Side-chain substitutions in a minibinder against a fungal ADF-H domain

The surface this binder covered was made of the target's N-terminal tail, a neighbouring strand and loop, and a helical stretch running from polar and hydrophobic residues to a charged end. The target was an ADF-H domain-containing protein from Dikarya, possibly just one domain of it, and the binder was a 79-residue minibinder that faced it with two helices.

Target: MSSNLYTFSSVVLSNIKKFRFESIKSDSLQASIYKINKDSYEIEQEEIDDDDDIDSVELLVEELPDNQPRYIILSYPYKTNDNRLKTPLVLIYWIPPTTSQQYKMLYAGAVEIFRDKAGVNKLIKIEDEEEFESLDELIKD

Starting binder: QYTVEELEELLRDAAENRRDMIRRYAEFEAEVEREIRNGELSPEEERERRIQLRQFKGGIAEGRIYYERLEALLRRAQQ

The two are predicted to dock like this:
Amino acid sequence: MSSNLYTFSSVVLSNIKKFRFESIKSDSLQASIYKINKDSYEIEQEEIDDDDDIDSVELLVEELPDNQPRYIILSYPYKTNDNRLKTPLVLIYWIPPTTSQQYKMLYAGAVEIFRDKAGVNKLIKIEDEEEFESLDELIKD
Amino acid sequence: QYTVEELEELLRDAAENRRDMIRRYAEFEAEVEREIRNGELSPEEERERRIQLRQFKGGIAEGRIYYERLEALLRRAQQ
């Protein structure tokens, strides 16, 4: 029996660490997507097919469900005005408009512990696909 | 816009979800209290438990606000 309400397997925690380590070495956008099992409250990573590597915001949006939330750890490389590469990590908290009350409450209860485990300070809540058009500004502010 | 019937169904679903979350919170809170009393948690583990307690309780409060909003909508639809 887990003594935590929401649980992270050692594999998921290891994958988060690996993502953080590898993303700081890359000049390409990278994302990893996580969901919560509504019955067990376990945090699960969504598997992405080899052919569907997420390297753009457009591809990220295509992977998101339209009726359930997700947590996304996003590495967003960009060059500053003085040509330095920055690779910020952000947590995107996706809550589409048709999300049930059960899923809204389920994800709201875990977002802080997820951010803590992911080691990411910036949280961006996105409630519809149009908001991804403003993501660049939200990240760089 | 919701009909009366739709609002009644949403209220029923919200009430069931609230009862489930309140039960889960109570069970988790009791477990955390036992773990602290028995000295079973490291400082880091205790911090993580407190994060989860706070966040989940906040979700229950949000559920209450949602329920009250639905009740107000139903009252207006019945006038």

All the structures and effects here were computed, with outcomes judged at the predicted interface, and none was measured. Each step made one substitution in the working design, meaning the best binder up to that point, and was compared with it.

The first step was I51V in the binder's second helix, where the isoleucine had packed against target E112 and I113. As far as predicted binding went, it was highly detrimental. The variant could not be placed reliably on the target. Valine is one carbon shorter and may have lacked the reach this position needed.

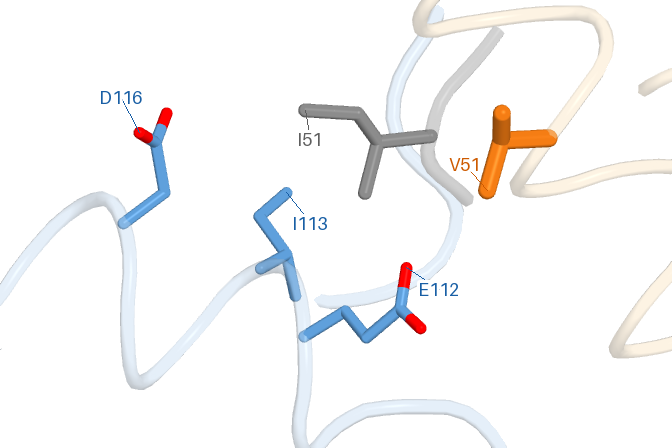
I51V near target E112, I113 and D116, with the old side chain gray, the new one orange and target residues blue. The close-ups each come from a single predicted structure, whose polar contacts are dashed; the discussion ignores those that don't recur across predictions.

Next came R47V, also in the second helix, replacing an arginine that formed a salt bridge with target D116. With valine, modelled binding came out weaker than for the working design, and the docking was uncertain. A short, uncharged side chain cannot pair with aspartate, which probably mattered in this version of the interface.

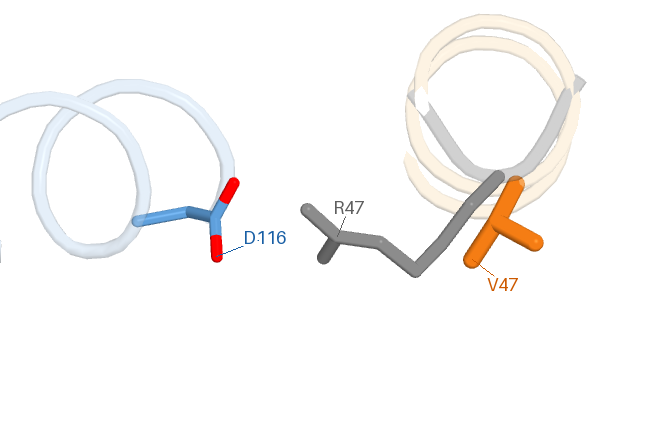
R47V and target D116, with the variant laid onto the earlier design's pose.

R54L changed another second-helix arginine, the salt-bridge partner of target E112. The bottom line was much poorer predicted binding, with no trustworthy arrangement of the complex. Leucine suits helices well, but it presumably left the target's glutamate facing a hydrocarbon in place of a countercharge.

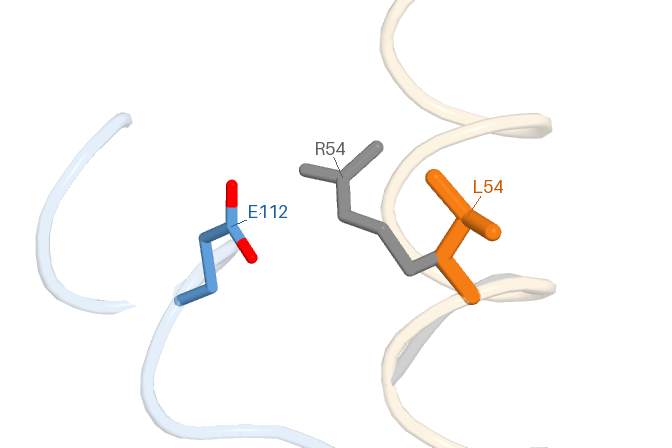
R54L and target E112, with the variant overlaid on the earlier pose.

E35R reversed a charge in the first helix, where the glutamate had hydrogen bonded to target S3. Predicted affinity stayed about the same, and the substitution was not kept. The arginine found no lasting partner, binder E31 and R49 lost their contacts with S3, and binder I51 came off target I113. That this cost so little suggested the bond to the tail's serine was dispensable.

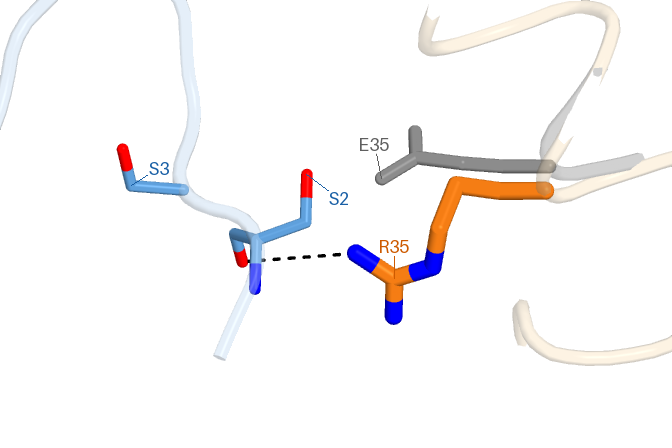
E35R beside target S2 and S3.

F56D replaced a second-helix phenylalanine that lay against target L5, Y6 and Y41. For computed binding, it was severely detrimental, and no dependable pose emerged. Those neighbours are hydrophobic or aromatic, so the likely problem was stripping water from a carboxylate with no positive charge there to compensate.

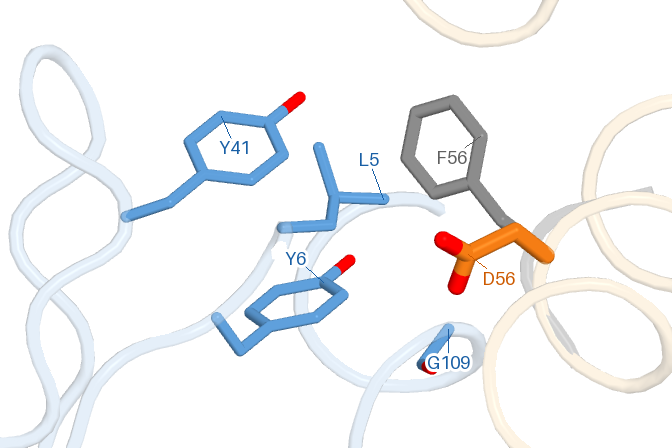
F56D with target L5, Y6, Y41 and G109, the variant laid onto the earlier pose.

R24K swapped one positive residue for another in the first helix, where the arginine had rested on target Y41. With lysine, binding was predicted to be weaker, and the binder's placement was doubtful. Charge alone seemed insufficient: arginine's flat guanidinium group can lie against an aromatic ring in a way lysine's amine cannot.

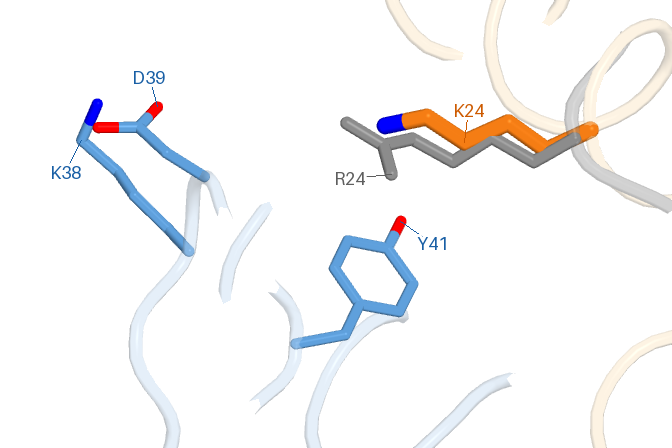
R24K near target K38, D39 and Y41.

N17S changed a first-helix asparagine that packed against target Q102. The upshot was poorer modelled binding, without a well-defined complex. Serine is polar too, but it may have been too short to meet the target's glutamine.

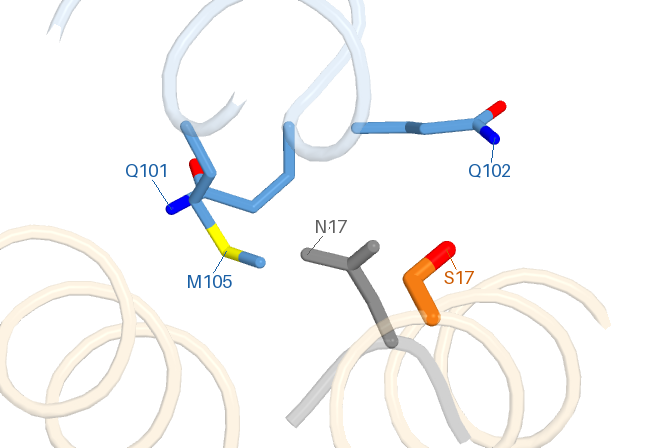
N17S with target Q101, Q102 and M105.

R47L returned to the binder arginine paired with target D116. Predicted affinity went down sharply, and the pose was again unreliable. Leucine, like valine, removed the charge, so both results pointed to a need for the salt bridge in the starting design. The contacts did not explain why leucine fared worse.

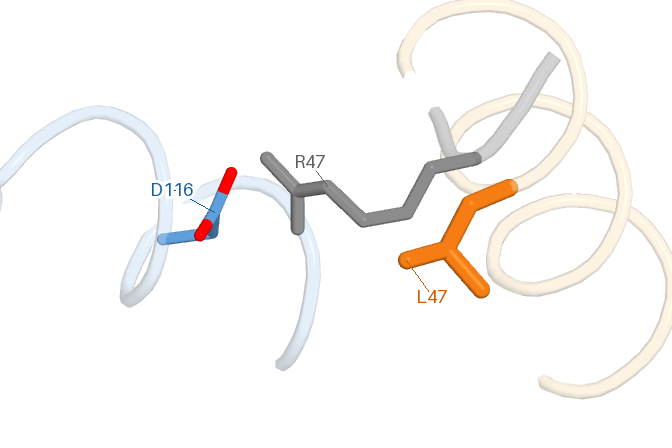
R47L beside target D116.

F56A revisited the binder phenylalanine lying on target L5, Y6 and Y41. As far as predicted binding went, it was highly beneficial, and it entered the working design. The alanine only grazed target L5 and G109. Elsewhere, though, the backbones of binder A14 and G63 gained hydrogen bonds to target Q101, and binder R18 settled against target M105. The ring had probably been propping the partners apart. Taken with F56D, this suggested that less bulk helped provided no charge came with it.

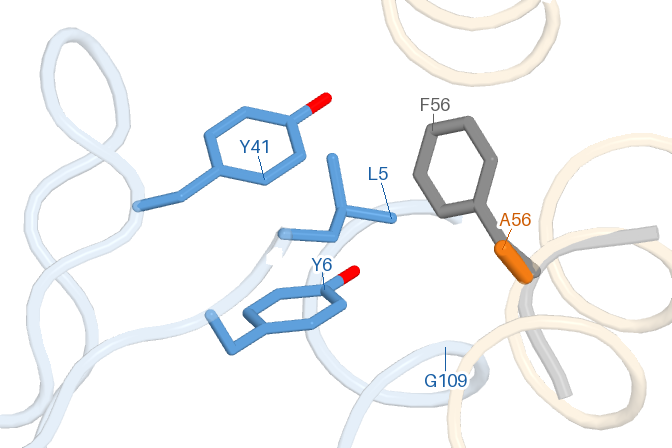
F56A among target L5, Y6, Y41 and G109.

F28L altered a first-helix phenylalanine that covered target S3, N4 and L5. With leucine, computed binding came out far weaker than for the working design. Of those partners only S3 remained. Binder M21 picked up target Y41 and binder R24 picked up L5, while binder R49 shifted its hydrogen bond from S3 to S2 and binder E35 lost its bond to S3. The broad ring seemed necessary to hold this stretch of tail in place.

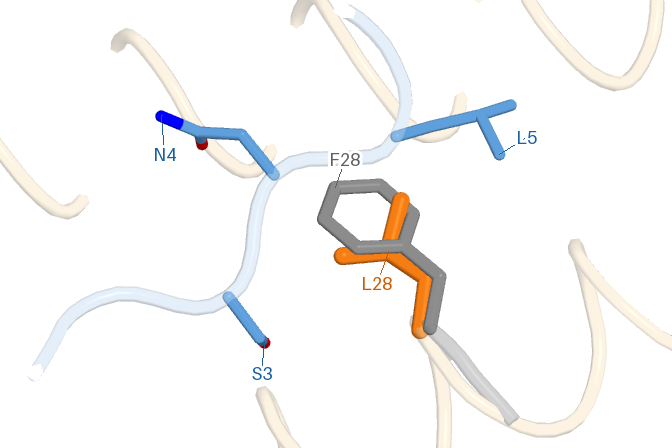
F28L against target S3, N4 and L5.

I51H changed the binder isoleucine that by now touched target E112, I113 and D116. The bottom line was improved predicted binding, so histidine was carried forward. It still packed on I113 and added a hydrogen bond to D116, while binder Q52 gained packing on target Y6. Unlike valine, histidine offered reach and a polar tip, which plausibly suited a hydrophobic spot bordered by acids. A like-charge approach between binder E44 and D116 disappeared. So did the salt bridge from binder R47, which was apparently no longer essential.

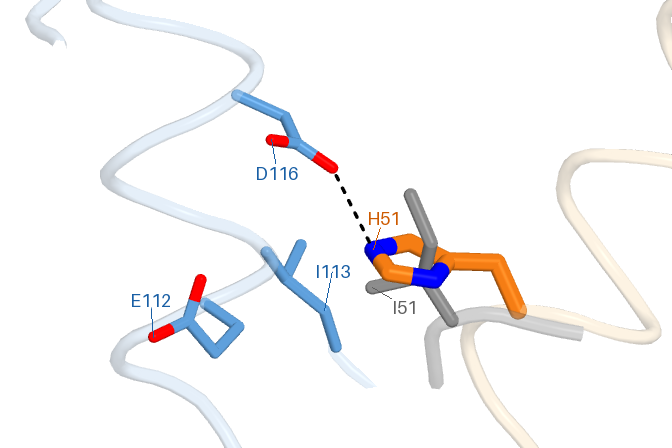
I51H with target E112, I113 and D116.

Q55S shortened a second-helix glutamine that packed against target E112 and I113. Predicted affinity went up, and serine joined the working design. It kept the contact with I113 and hydrogen bonded to the backbone of target G109. Glycine leaves the main chain exposed, so a short hydroxyl side chain was probably a good match at close range. Binder H51 meanwhile went from hydrogen bonding with target D116 to simply packing on it.

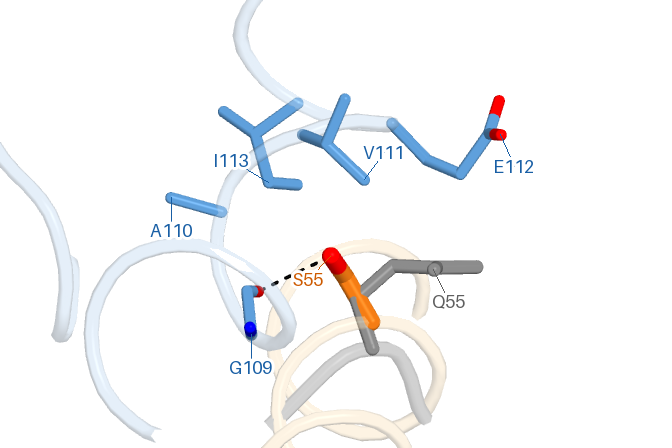
Q55S along target residues G109 to I113.

Y66W enlarged a second-helix tyrosine that rested on target Q101. For modelled binding it was roughly neutral, and tyrosine stayed. Tryptophan touched both Q101 and K104 of the target, and binder R18 regained target M105, but binder A14 traded its backbone hydrogen bond to Q101 for packing. The gains and the loss may have cancelled.

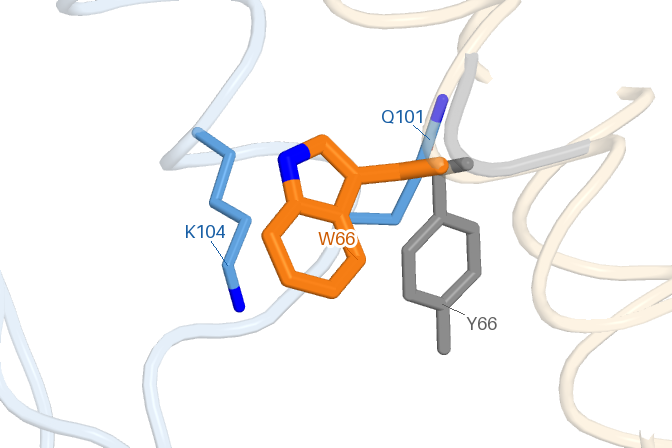
Y66W near target Q101 and K104.

G59D put a side chain on a second-helix glycine that lightly brushed target M105, A108 and G109. With aspartate, predicted binding came out much weaker, and no convincing pose was found. The helices probably passed too closely here to admit a side chain, particularly a charged one.

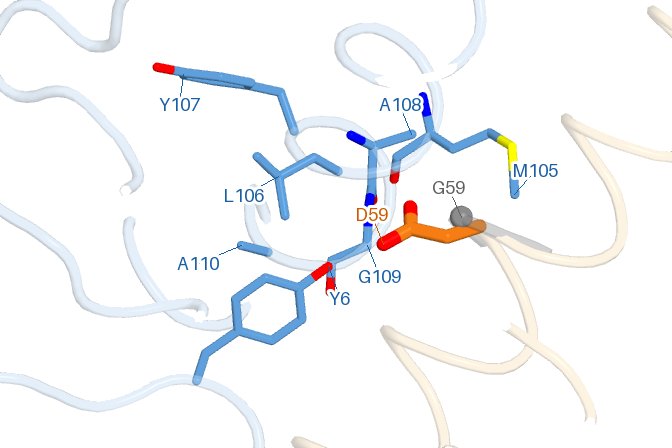
G59D near target Y6 and M105 to A110, with the variant superimposed on the earlier pose.

G63K changed the binder glycine one turn further along, whose backbone hydrogen bonded to target Q101. The result was far poorer computed binding and an uncertain placement. Lysine may have obstructed the close approach that bond required, or been repelled by target K104.

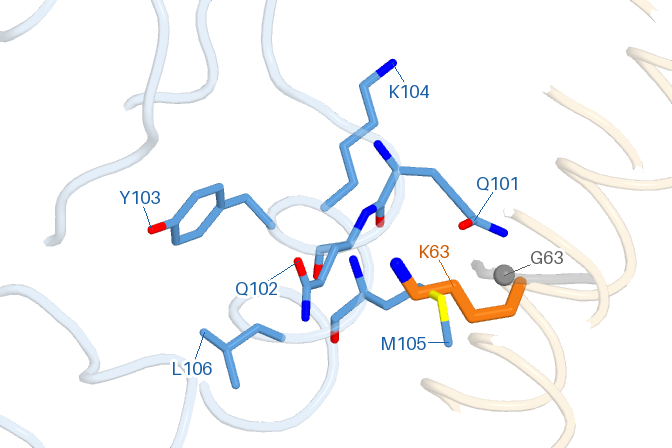
G63K near target Q101 to L106, with the variant set onto the earlier pose.

E62H replaced a second-helix glutamate that lay across target K104, M105 and A108. Predicted affinity went down. Histidine held on to A108 alone, and binder A14 and N17 lost their hydrogen bonds to target Q101, although A14 packed there instead and binder R18 touched M105. Glutamate's flexible chain likely fitted better, and its charge may have complemented the lysine even without a salt bridge.

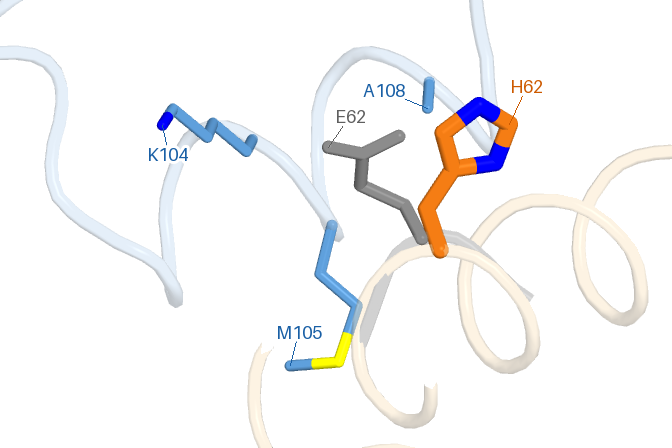
E62H with target K104, M105 and A108.

S55R replaced the binder serine that bonded to the backbone of target G109 and touched I113. As far as predicted binding went, it was very detrimental. The binder adopted a different pose, with the arginine hydrogen bonding to the backbone of target D39 and packing on Y41. Since serine had also beaten glutamine, the original site seemed to have little room for long side chains.

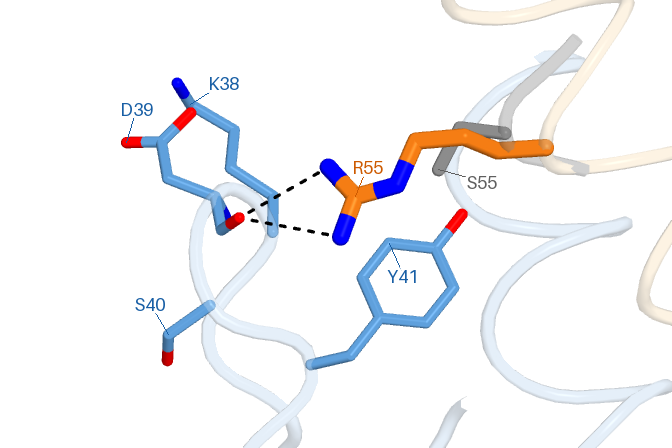
S55R near target K38 to Y41, with the old binder laid onto the new pose.

M21F changed a first-helix methionine that contacted target Y41 and M105. With phenylalanine, modelled binding came out about equal to that of the working design, and methionine was retained. The ring had the same partners, while binder R24 gained target L5 and binder A14 lost its hydrogen bond to target Q101. Either hydrophobic side chain appeared able to fill this space.

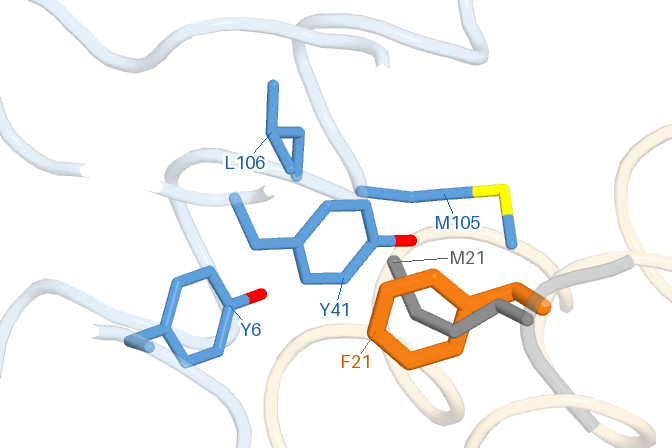
M21F among target Y6, Y41, M105 and L106.

The best design overall combined F56A, I51H and Q55S. It was predicted to bind far better than the starting binder, with a confidently modelled interface.

Final binder: QYTVEELEELLRDAAENRRDMIRRYAEFEAEVEREIRNGELSPEEERERRHQLRSAKGGIAEGRIYYERLEALLRRAQQ

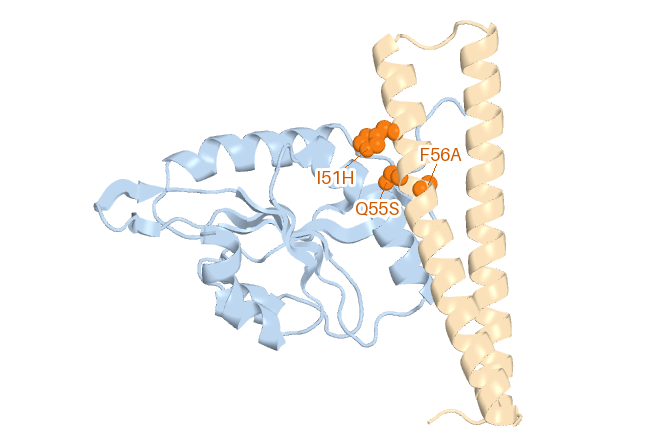
The whole final complex, with the target pale blue, the binder pale orange and the side chains that differ from the start as orange spheres.

The predictions favored a binder that sat close to the target's helical stretch around M105 to G109. That meant small residues on the facing side of the binder: serine at 55 to bond with the G109 backbone, alanine at 56, whose own backbone also bonded to G109 in the final model, and glycine at 59 and 63. Long or charged replacements at those positions were disfavored, as was the original ring at 56.

Around that core, the predictions favored larger binder side chains matched to their neighbours. These were an aromatic ring at 28 for the target's tail, arginine at 24 on Y41, a hydrophobic residue at 21 between Y41 and M105, asparagine at 17 for Q101 and Q102, and glutamate at 62 across K104 to A108. Binder Q52 also bonded to the tail's backbone, though it was never varied.

Toward the acidic residues E112 and D116 of the target, the models preferred histidine at binder position 51 and disfavored shortening that residue to valine. Hydrophobic replacements for the arginines at 47 and 54 also fared poorly, though they were tried only in the starting design and neither salt bridge appeared in the final model. Binder positions 35 and 66 tolerated the changes tried without any predicted gain.